Target, a DUF4367 domain-containing protein from Bacillales: MSDLNGNENDQLEIFFINKELPRNHYSILIQPIEYGLEFREEQIEQKNILEDGNESIYTTTVFLGFNLLVFEKDGWQYILSIDKRNSDIVTKEVLLQIANSIK
Starting design, a 66-residue minibinder: DKNWLVIIRRGDEVIEFDATEKQIERLLSFISRFPFNFGVEEDDDGTIYFFRRNANGEPEEEVDTL

A model of the two together, with the target as the first chain:
């Protein structure tokens, strides 16, 4: 709602769909950390340290039907998400690989 | 080959293009430096340009392509 009341909603959404195997798709949401998600302890299923030293959080209980890998970098929150029905293809390990490619 | 469809949305702006995995890595590296201030344009021959924008929304000199 920031355009009528300010500029706080500069969110960037990026969708990636493999054309040969469309179940292989994922999205990245990038938003200012001040509007970012916060997680209750019971929602944090696993923490992993990325190659650049940032901590990532893996959760399957925040958005219905989606698995998320979340980390922060330089004032921005990155939310990598996949449809649970496709988690046999886009696994947590794949999400970690994608997160480590963001430098 | 360009096996991936990429869709970028920011507010009312939407752009779609095909990319290889390597091009996606380059895209993400570029965006991570300017997530708020990057721009994307497609020229007449279908080349996708990525650039940093200044405070007025105008392109700056740093440009990359896919």
């Amino acid at each position: 709602m920031s355009d009528l009341n300010g500029n706080e909603n500069d969110q960037l959404e990026i969708f990636f769909i493999n054309k040969e195997l469309p179940r292989n798709h994922y999205s990245i949401l990038i938003q200012p950390i001040e509007y970012g998600l916060e997680f209750r302890e019971e929602q944090i299923e696993q923490k992993n340290i990325l190659e650049d030293g940032n901590e990532s959080i893996y959760t399957t209980t925040v958005f219905l039907g989606f698995n998320l890998l979340v980390f922060e970098k330089d004032g921005w929150q990155y939310i990598l998400s996949i449809d649970k029905r496709n988690s046999d293809i886009v696994t947590k390990e794949v999400l970690l690989q994608i997160a480590n490619s963001i430098k | 080959d360009k096996n991936w469809l990429v869709i970028i949305r920011r507010g009312d702006e939407v752009i779609e293009f095909d990319a290889t995995e390597k091009q996606i890595e380059r895209l993400l590296s570029f965006i991570s430096r300017f997530p708020f201030n990057f721009g994307v344009e497609e020229d007449d021959d279908g080349t996708i340009y990525f650039f940093r924008r200044n405070a007025n929304g105008e392109p700056e000199e740093e440009v990359d392509t896919l």

The structures and binding outcomes below are all computed; none has been measured in a laboratory. Whether any of these designs really binds is unknown.

The site on the target is centered on a strand, L12 to N18, that alternates greasy residues (L12, I14, F16) with others that include E13 and N18. Beside it lie Y26, I28 and I30 on one neighboring strand and W76 and Y78 on another. The helix residues I98 and S101 and the chain end, I102 and K103, complete the surface. Charge is scattered around the rim: D10, E13 and E20 are negative, K19 and K103 positive.

The starting design lays its first strand alongside the target's strand. Backbone hydrogen bonds link binder N3, L5, I7 and R9 to target K19, I17, F15 and E13. Binder W4 covers F16, I17, N18, N24 and Y26 of the target, while I24 and L28, on the binder's helix, rest on F16. Binder R9 and D18 form salt bridges, pairs of opposite charges in contact, with target E13 and K19. Binder P35 and F36, in a loop, sit against target W76.

Each design below is compared with the template, meaning the best design so far. A design predicted to be better becomes the new template; otherwise the template stays as it is. Try to answer each question before reading on.

**Trial 1: K2->H / L5->I / S32->E**

True or false: with K2->H / L5->I / S32->E, the binder is no longer predicted to bind the target as well as the template.

Prediction: False; it binds about equally well, and the template stays. H2, in the loop before strand 1, keeps the backbone hydrogen bond to target K19. I5, on strand 1, keeps its backbone bond to I17 and its contact with K19 but loses side-chain contact with I17. On the helix, the S32 side chain had bonded to the backbone of target K103. E32 instead lies against K73, I102 and K103, and binder S29 now bonds to K103's backbone. Glutamate's negative charge suits the two lysines but sits close to target D74, also negative, so gain and cost may cancel.

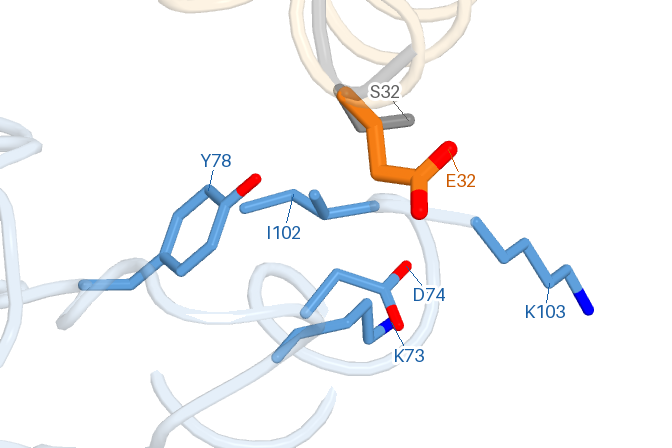
Close-up of S32->E, with the old side chain in gray, the new one in orange, and target residues K73, D74, Y78, I102 and K103 in blue. Only one of the repeated predictions is pictured each time, with dashes for its possible hydrogen bonds; the text follows the consensus of the predictions, so the two can differ.

**Trial 2: I8->M**

My supervisor asked me to check this, so I would be grateful for your help: is the I8->M version predicted to be a better binder than the template?

Prediction: No, they're on par, and the template stays. Position 8 is on strand 1, where I8 makes only slight contact with target L12, E13 and I14. M8 settles more firmly against I14, while binder D18 loses its packing against target K19. Both side chains are greasy and similar in size, which probably explains why so little changes.

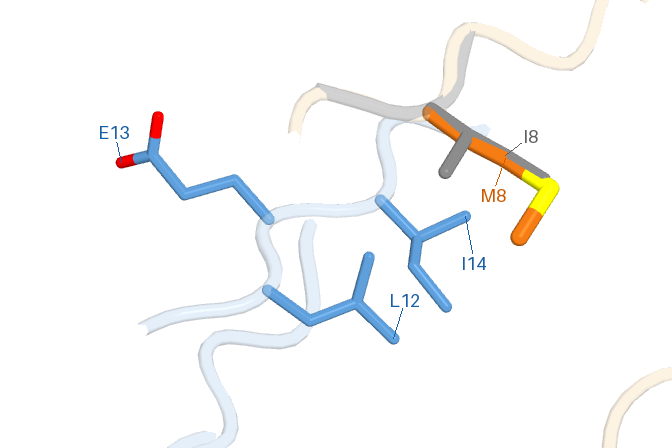
Close-up of I8->M with target residues L12, E13 and I14.

**Trial 3: I24->F**

I only have budget for variants predicted to improve binding. Does I24->F qualify?

Prediction: It doesn't; binding goes down, and the template stays. I24 is on the binder's helix, resting on target F16. F24 still touches F16 and adds Y26, while binder W4 loses its contact with target N24. On contacts alone the drop is not obvious. One inference is that the larger aromatic ring fits less comfortably where isoleucine sat.

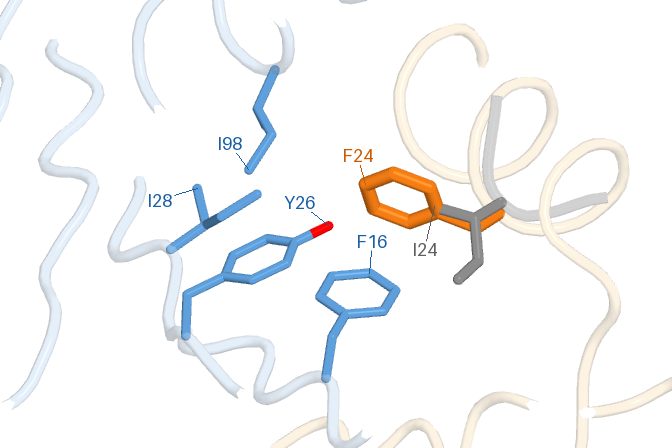
Close-up of I24->F with target residues F16, Y26, I28 and I98.

**Trial 4: N3->Y / R10->S / E25->S**

True or false: with N3->Y / R10->S / E25->S, the binder is no longer predicted to bind as well as the template.

Prediction: False; it binds just as well, and the template stays. Y3, in the loop before strand 1, keeps the backbone pairing with target K19 and adds side-chain contact with E20. Position 10, at the far end of strand 1, only grazes target Q11 and L12 as either arginine or serine. Position 25, on the helix, has no steady target contact before or after. Elsewhere, binder I31 gains contact with target I14 and W4 loses N24. Two of the three mutations fall where the binder has little hold on the target, which may be why the result is flat.

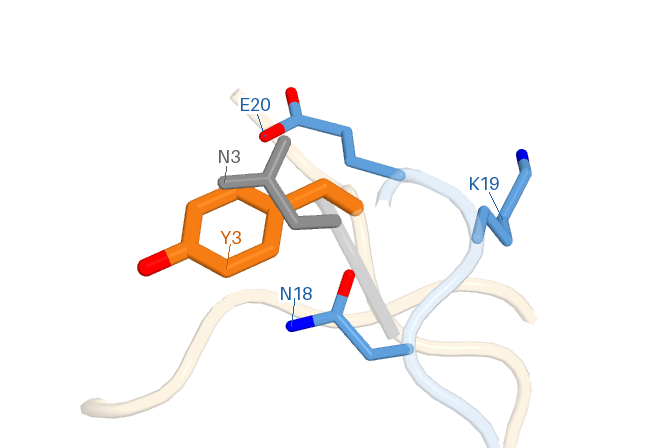
Close-up of N3->Y with target residues N18, K19 and E20.

**Trial 5: R9->Y**

My supervisor wants a second opinion: is the R9->Y version predicted to be a better binder than the template?

Prediction: No, the two are on par, and the template stays. R9 is on strand 1, where it pairs with target E13 through the backbone and also forms a salt bridge with it. Y9 keeps the backbone pairing, gives up the salt bridge and lies against target F15. Nearby, binder I8 gains contact with I14 while I7 loses its packing on F15. Aromatic contact with F15 may make up for the lost charge pair.

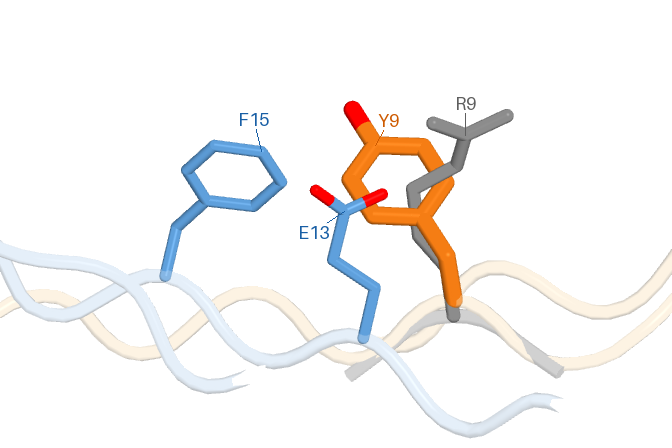
Close-up of R9->Y with target residues E13 and F15.

**Trial 6: V6->L / I8->K / R10->W**

I can only pay for variants predicted to improve binding. Does V6->L / I8->K / R10->W qualify?

Prediction: It doesn't; binding is flat, and the template stays. All three positions are on strand 1. L6 rests on target F16, as V6 did. K8 lies against L12, where I8 made only slight contact. W10 packs on N9 and L12, and its side chain hydrogen-bonds to N9's backbone. On the helix, binder L28 trades F16 and I28 for S101 and a backbone bond with K103, S32 now pairs with K103 through its backbone, and D18 loses its packing on K19. Tryptophan's large surface gives position 10 more contact, but the losses elsewhere may offset it.

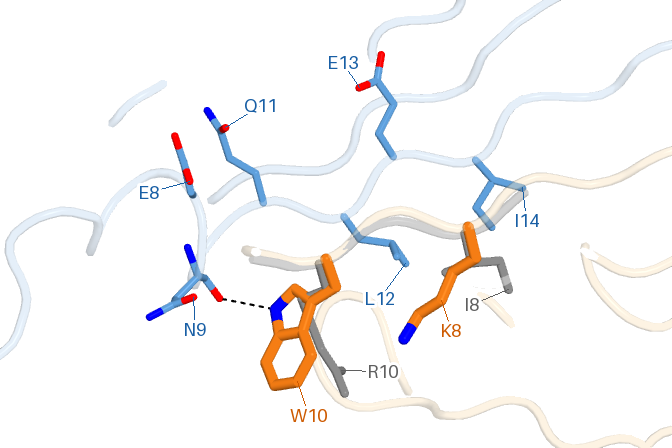
Close-up of R10->W and I8->K with target residues E8, N9, Q11, L12, E13 and I14.

**Trial 7: L5->F / G11->A / L28->P**

True or false: with L5->F / G11->A / L28->P, the binder is predicted to fall short of the template.

Prediction: False; it holds level, and the template stays. F5, on strand 1, keeps every contact L5 had with target I17 and K19. Position 11, in the loop after that strand, touches the target only lightly before and after. P28, on the helix, keeps F16, I28 and I102 and adds Y78. Binder S32 loses its bond to K103's backbone and W4 loses N24, while I8, L27 and E25 gain contact with L12, F16 and S101. Proline usually disrupts helices, so a flat result is a little surprising; the preserved greasy contacts may be what sustains it.

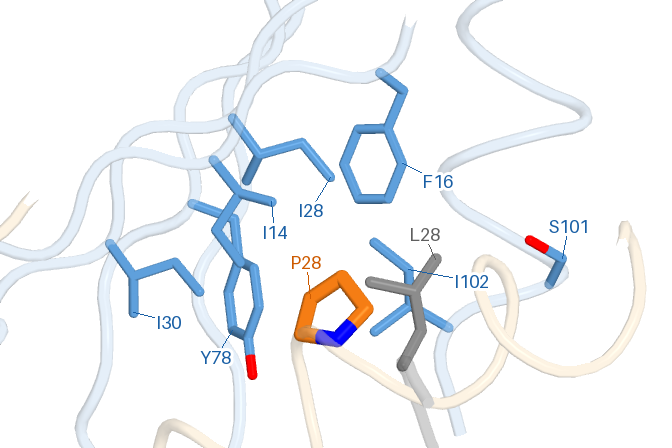
Close-up of L28->P with target residues I14, F16, I28, I30, Y78, S101 and I102.

**Trial 8: D18->Y**

A colleague asks: is the D18->Y version predicted to be a better binder than the template?

Prediction: No, there is nothing to choose between them, and the template stays. D18 is on the binder's second strand, where it packs against target K19 and forms a salt bridge with it. Y18 still packs on K19 but cannot supply the negative charge, and binder L5 loses its own contact with K19. Tyrosine's broad ring can cover the lysine's long chain, which may compensate for the missing charge pair.

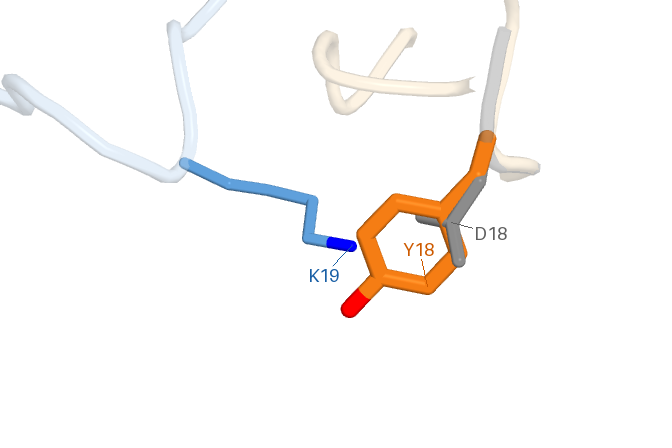
Close-up of D18->Y with target residue K19.

**Trial 9: I7->V**

My budget covers only variants predicted to bind better. Does I7->V qualify?

Prediction: It doesn't; binding stays level, and so does the template. I7 sits mid-strand, pairing with target F15 through the backbone and packing on it with its side chain. V7 does both. Valine is only slightly smaller and just as greasy, so the similar result is easy to accept.

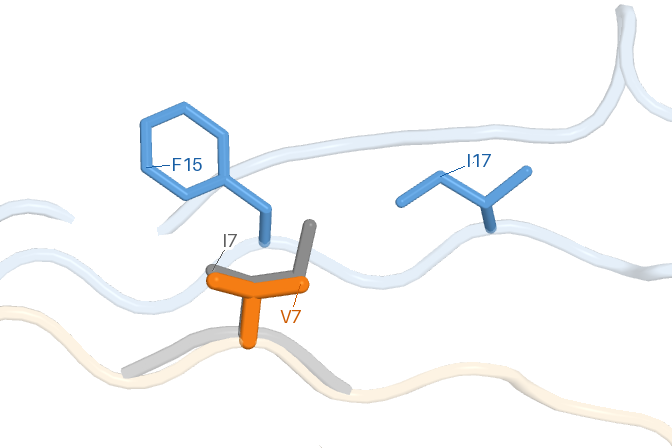
Close-up of I7->V with target residues F15 and I17.

**Trial 10: F36->K**

True or false: with F36->K, the binder is no longer predicted to bind the target as well as the template.

Prediction: False; it binds better, and this design becomes the new template. F36 is in the loop after the helix, packed against target D10 and W76. K36 stays on W76 and forms a salt bridge with D10. On the helix, the side-chain bond to K103's backbone passes from binder S32 to S29. The likely reason for the gain is charge: lysine can pair with the aspartate, which phenylalanine cannot do.

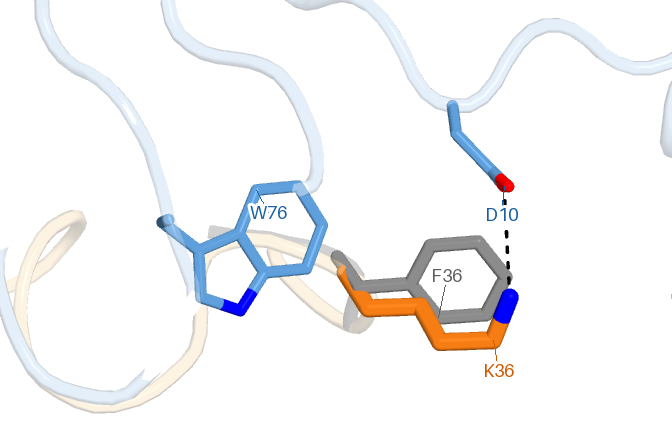
Close-up of F36->K with target residues D10 and W76.

**Trial 11: N3->P**

My supervisor asks whether the N3->P version is predicted to be a better binder than the template, which now carries K36. Is it?

Prediction: No, they're on par, and the template stays. N3, in the loop before strand 1, pairs with target K19 through the backbone, and P3 is modelled keeping that link. Binder D18 loses its packing on K19. The asparagine side chain had no listed contact of its own, so replacing it probably costs little.

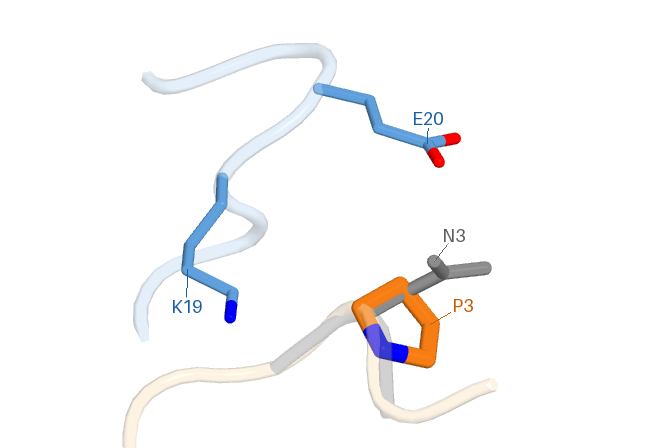
Close-up of N3->P with target residues K19 and E20.

**Trial 12: L5->V / R10->K / P35->I**

I only have budget for variants predicted to improve binding. Does L5->V / R10->K / P35->I qualify?

Prediction: It qualifies; binding goes up, and all three mutations enter the template alongside K36. V5, on strand 1, keeps the backbone pairing with target I17 and the contact with K19 but no longer packs on I17. K10, at the end of that strand, touches D10, Q11 and L12 only lightly, where R10 had packed on L12. In the loop after the helix, P35 had touched W76; I35 reaches I30, W76 and Y78. Binder L27 gains F16, while L28 swaps F16 and I28 for S101 and a backbone bond with K103. The added greasy contact at position 35 is a plausible source of the gain, but the three mutations were never separated.

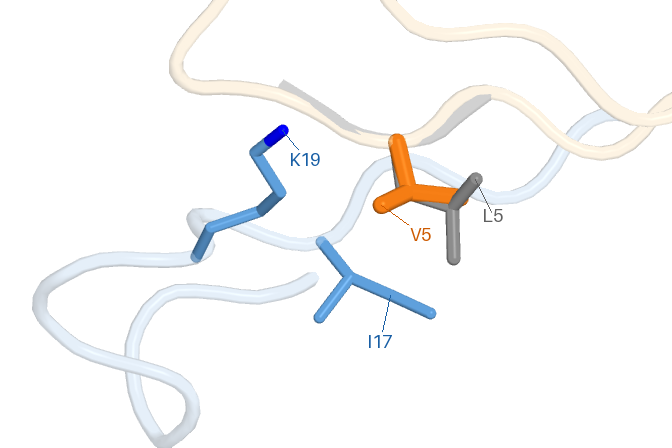
Close-up of L5->V with target residues I17 and K19.

**Trial 13: N3->P**

True or false: with N3->P in the updated template, the binder is no longer predicted to bind as well as that template.

Prediction: False; it binds just as well, and the template stays. P3 again keeps the backbone link to target K19 and this time also touches E20. Binder K10 gains contact with target N9, including a side-chain bond to its backbone. The new contacts bring no predicted benefit, perhaps because they lie at the edge of the site.

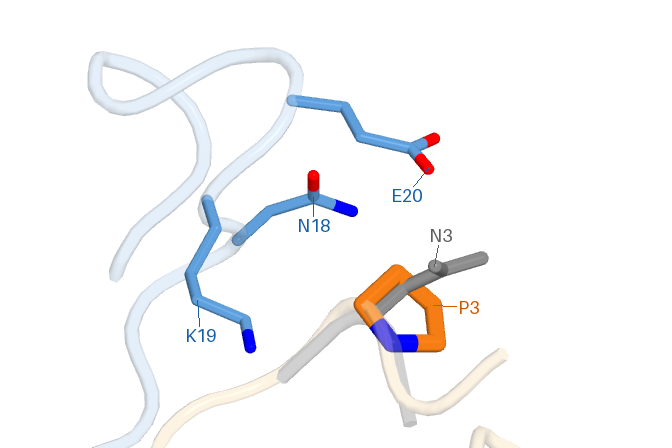
Close-up of N3->P in the updated template with target residues N18, K19 and E20.

**Trial 14: L27->M**

Could you check one for my supervisor: is the L27->M version predicted to be a better binder than the template?

Prediction: No, it comes out even, and the template stays. L27, on the helix, packs on target F16. M27 keeps F16 and adds I14, and binder S29 gains a backbone bond with S101, but I31 loses L12. One greasy side chain replaces another of similar size, so a small effect is reasonable.

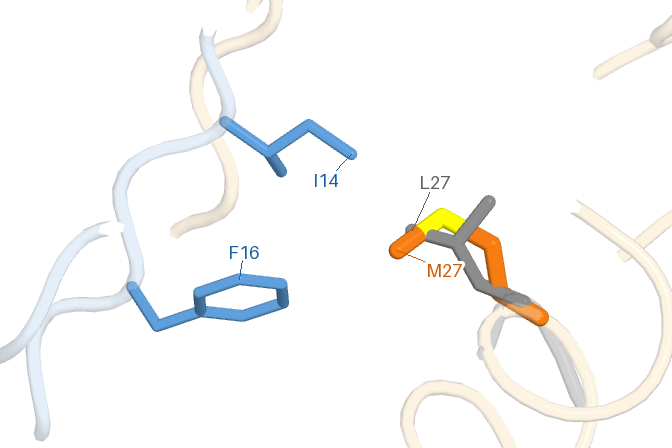
Close-up of L27->M with target residues I14 and F16.

**Trial 15: R9->N**

Funds are limited to variants predicted to improve binding. Does R9->N qualify?

Prediction: It doesn't; binding drops by a wide margin, and the template stays. In the template, R9 on strand 1 has a backbone pairing, side-chain packing and a salt bridge, all with target E13. N9 keeps only the backbone pairing. Asparagine is short and uncharged, so it probably can replace neither arginine's charge nor its reach.

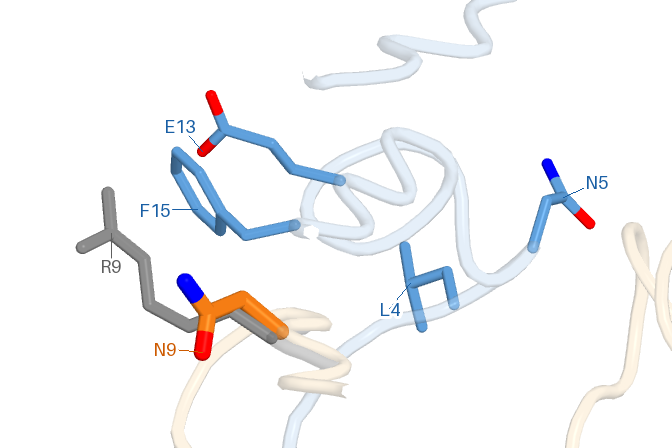
Close-up of R9->N with target residues L4, N5, E13 and F15.

**Trial 16: D18->E / S29->T / F38->Y**

True or false: with D18->E / S29->T / F38->Y, the binder is no longer predicted to bind the target as well as the template.

Prediction: True, it binds less well, and the template stays. E18, on strand 2, keeps the salt bridge with target K19 and adds packing against it. T29, on the helix, packs on K103, which S29 only grazed. Y38, on strand 3, still rests on L12, as F38 did. The listed contacts do not explain the loss, and the mutations were made together, so none can be singled out.

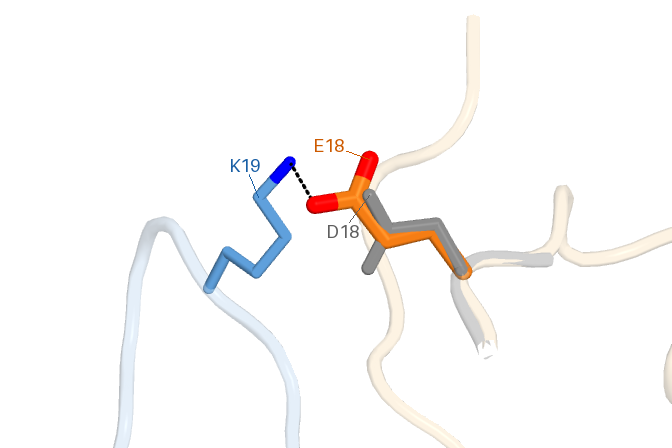
Close-up of D18->E with target residue K19.

**The best design and what the target wants**

The best design is the template from Trial 12, with L5->V, R10->K, P35->I and F36->K. It is predicted to bind far better than the starting design.

Best design: DKNWVVIIRKGDEVIEFDATEKQIERLLSFISRFIKNFGVEEDDDGTIYFFRRNANGEPEEEVDTL

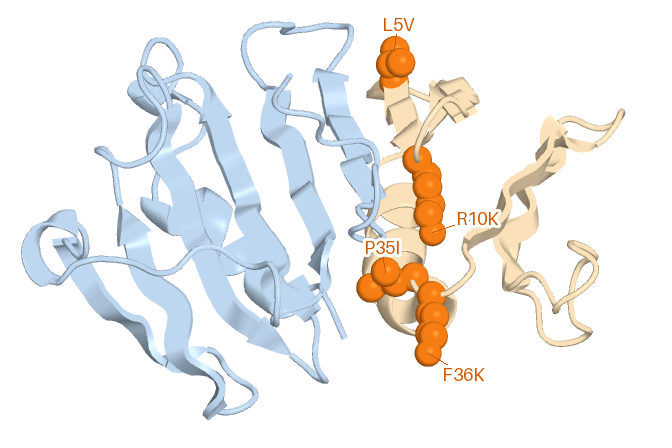
The whole complex of the best design, with the target in pale blue, the binder in pale orange, and the side chains that differ from the start (V5, K10, I35 and K36) as orange spheres.

The predictions favor a binder strand paired with target residues 13 to 19 through the backbone at positions 3, 5, 7 and 9. Because the backbone makes those links, the side chains at 3 and 7 have some freedom: proline at 3 and valine at 7 are each predicted to be neutral. Position 9 is stricter. Arginine, facing target E13, is the safe choice; tyrosine held level in the earlier template, but small, uncharged asparagine is the one to avoid.

Target F16 wants greasy cover from the helix. Isoleucine is favored over phenylalanine at 24, while leucine and methionine do equally well at 27. W4 covers much of the same area and was never varied, so its importance is untested.

The loop at 35 and 36 faces target W76. Lysine is favored over phenylalanine at 36, probably for its charge near D10, although in the final model only the W76 contact remains. Isoleucine at 35 gives broad greasy contact, but its benefit was never separated from that of V5 and K10.

At 18, facing target K19, the salt bridge does not look essential, since tyrosine was neutral. Glutamate appeared only in a poorer combination, so it remains in doubt, as do threonine at 29 and tyrosine at 38. More broadly, extra contacts alone are a weak guide: several designs gained some with no predicted improvement.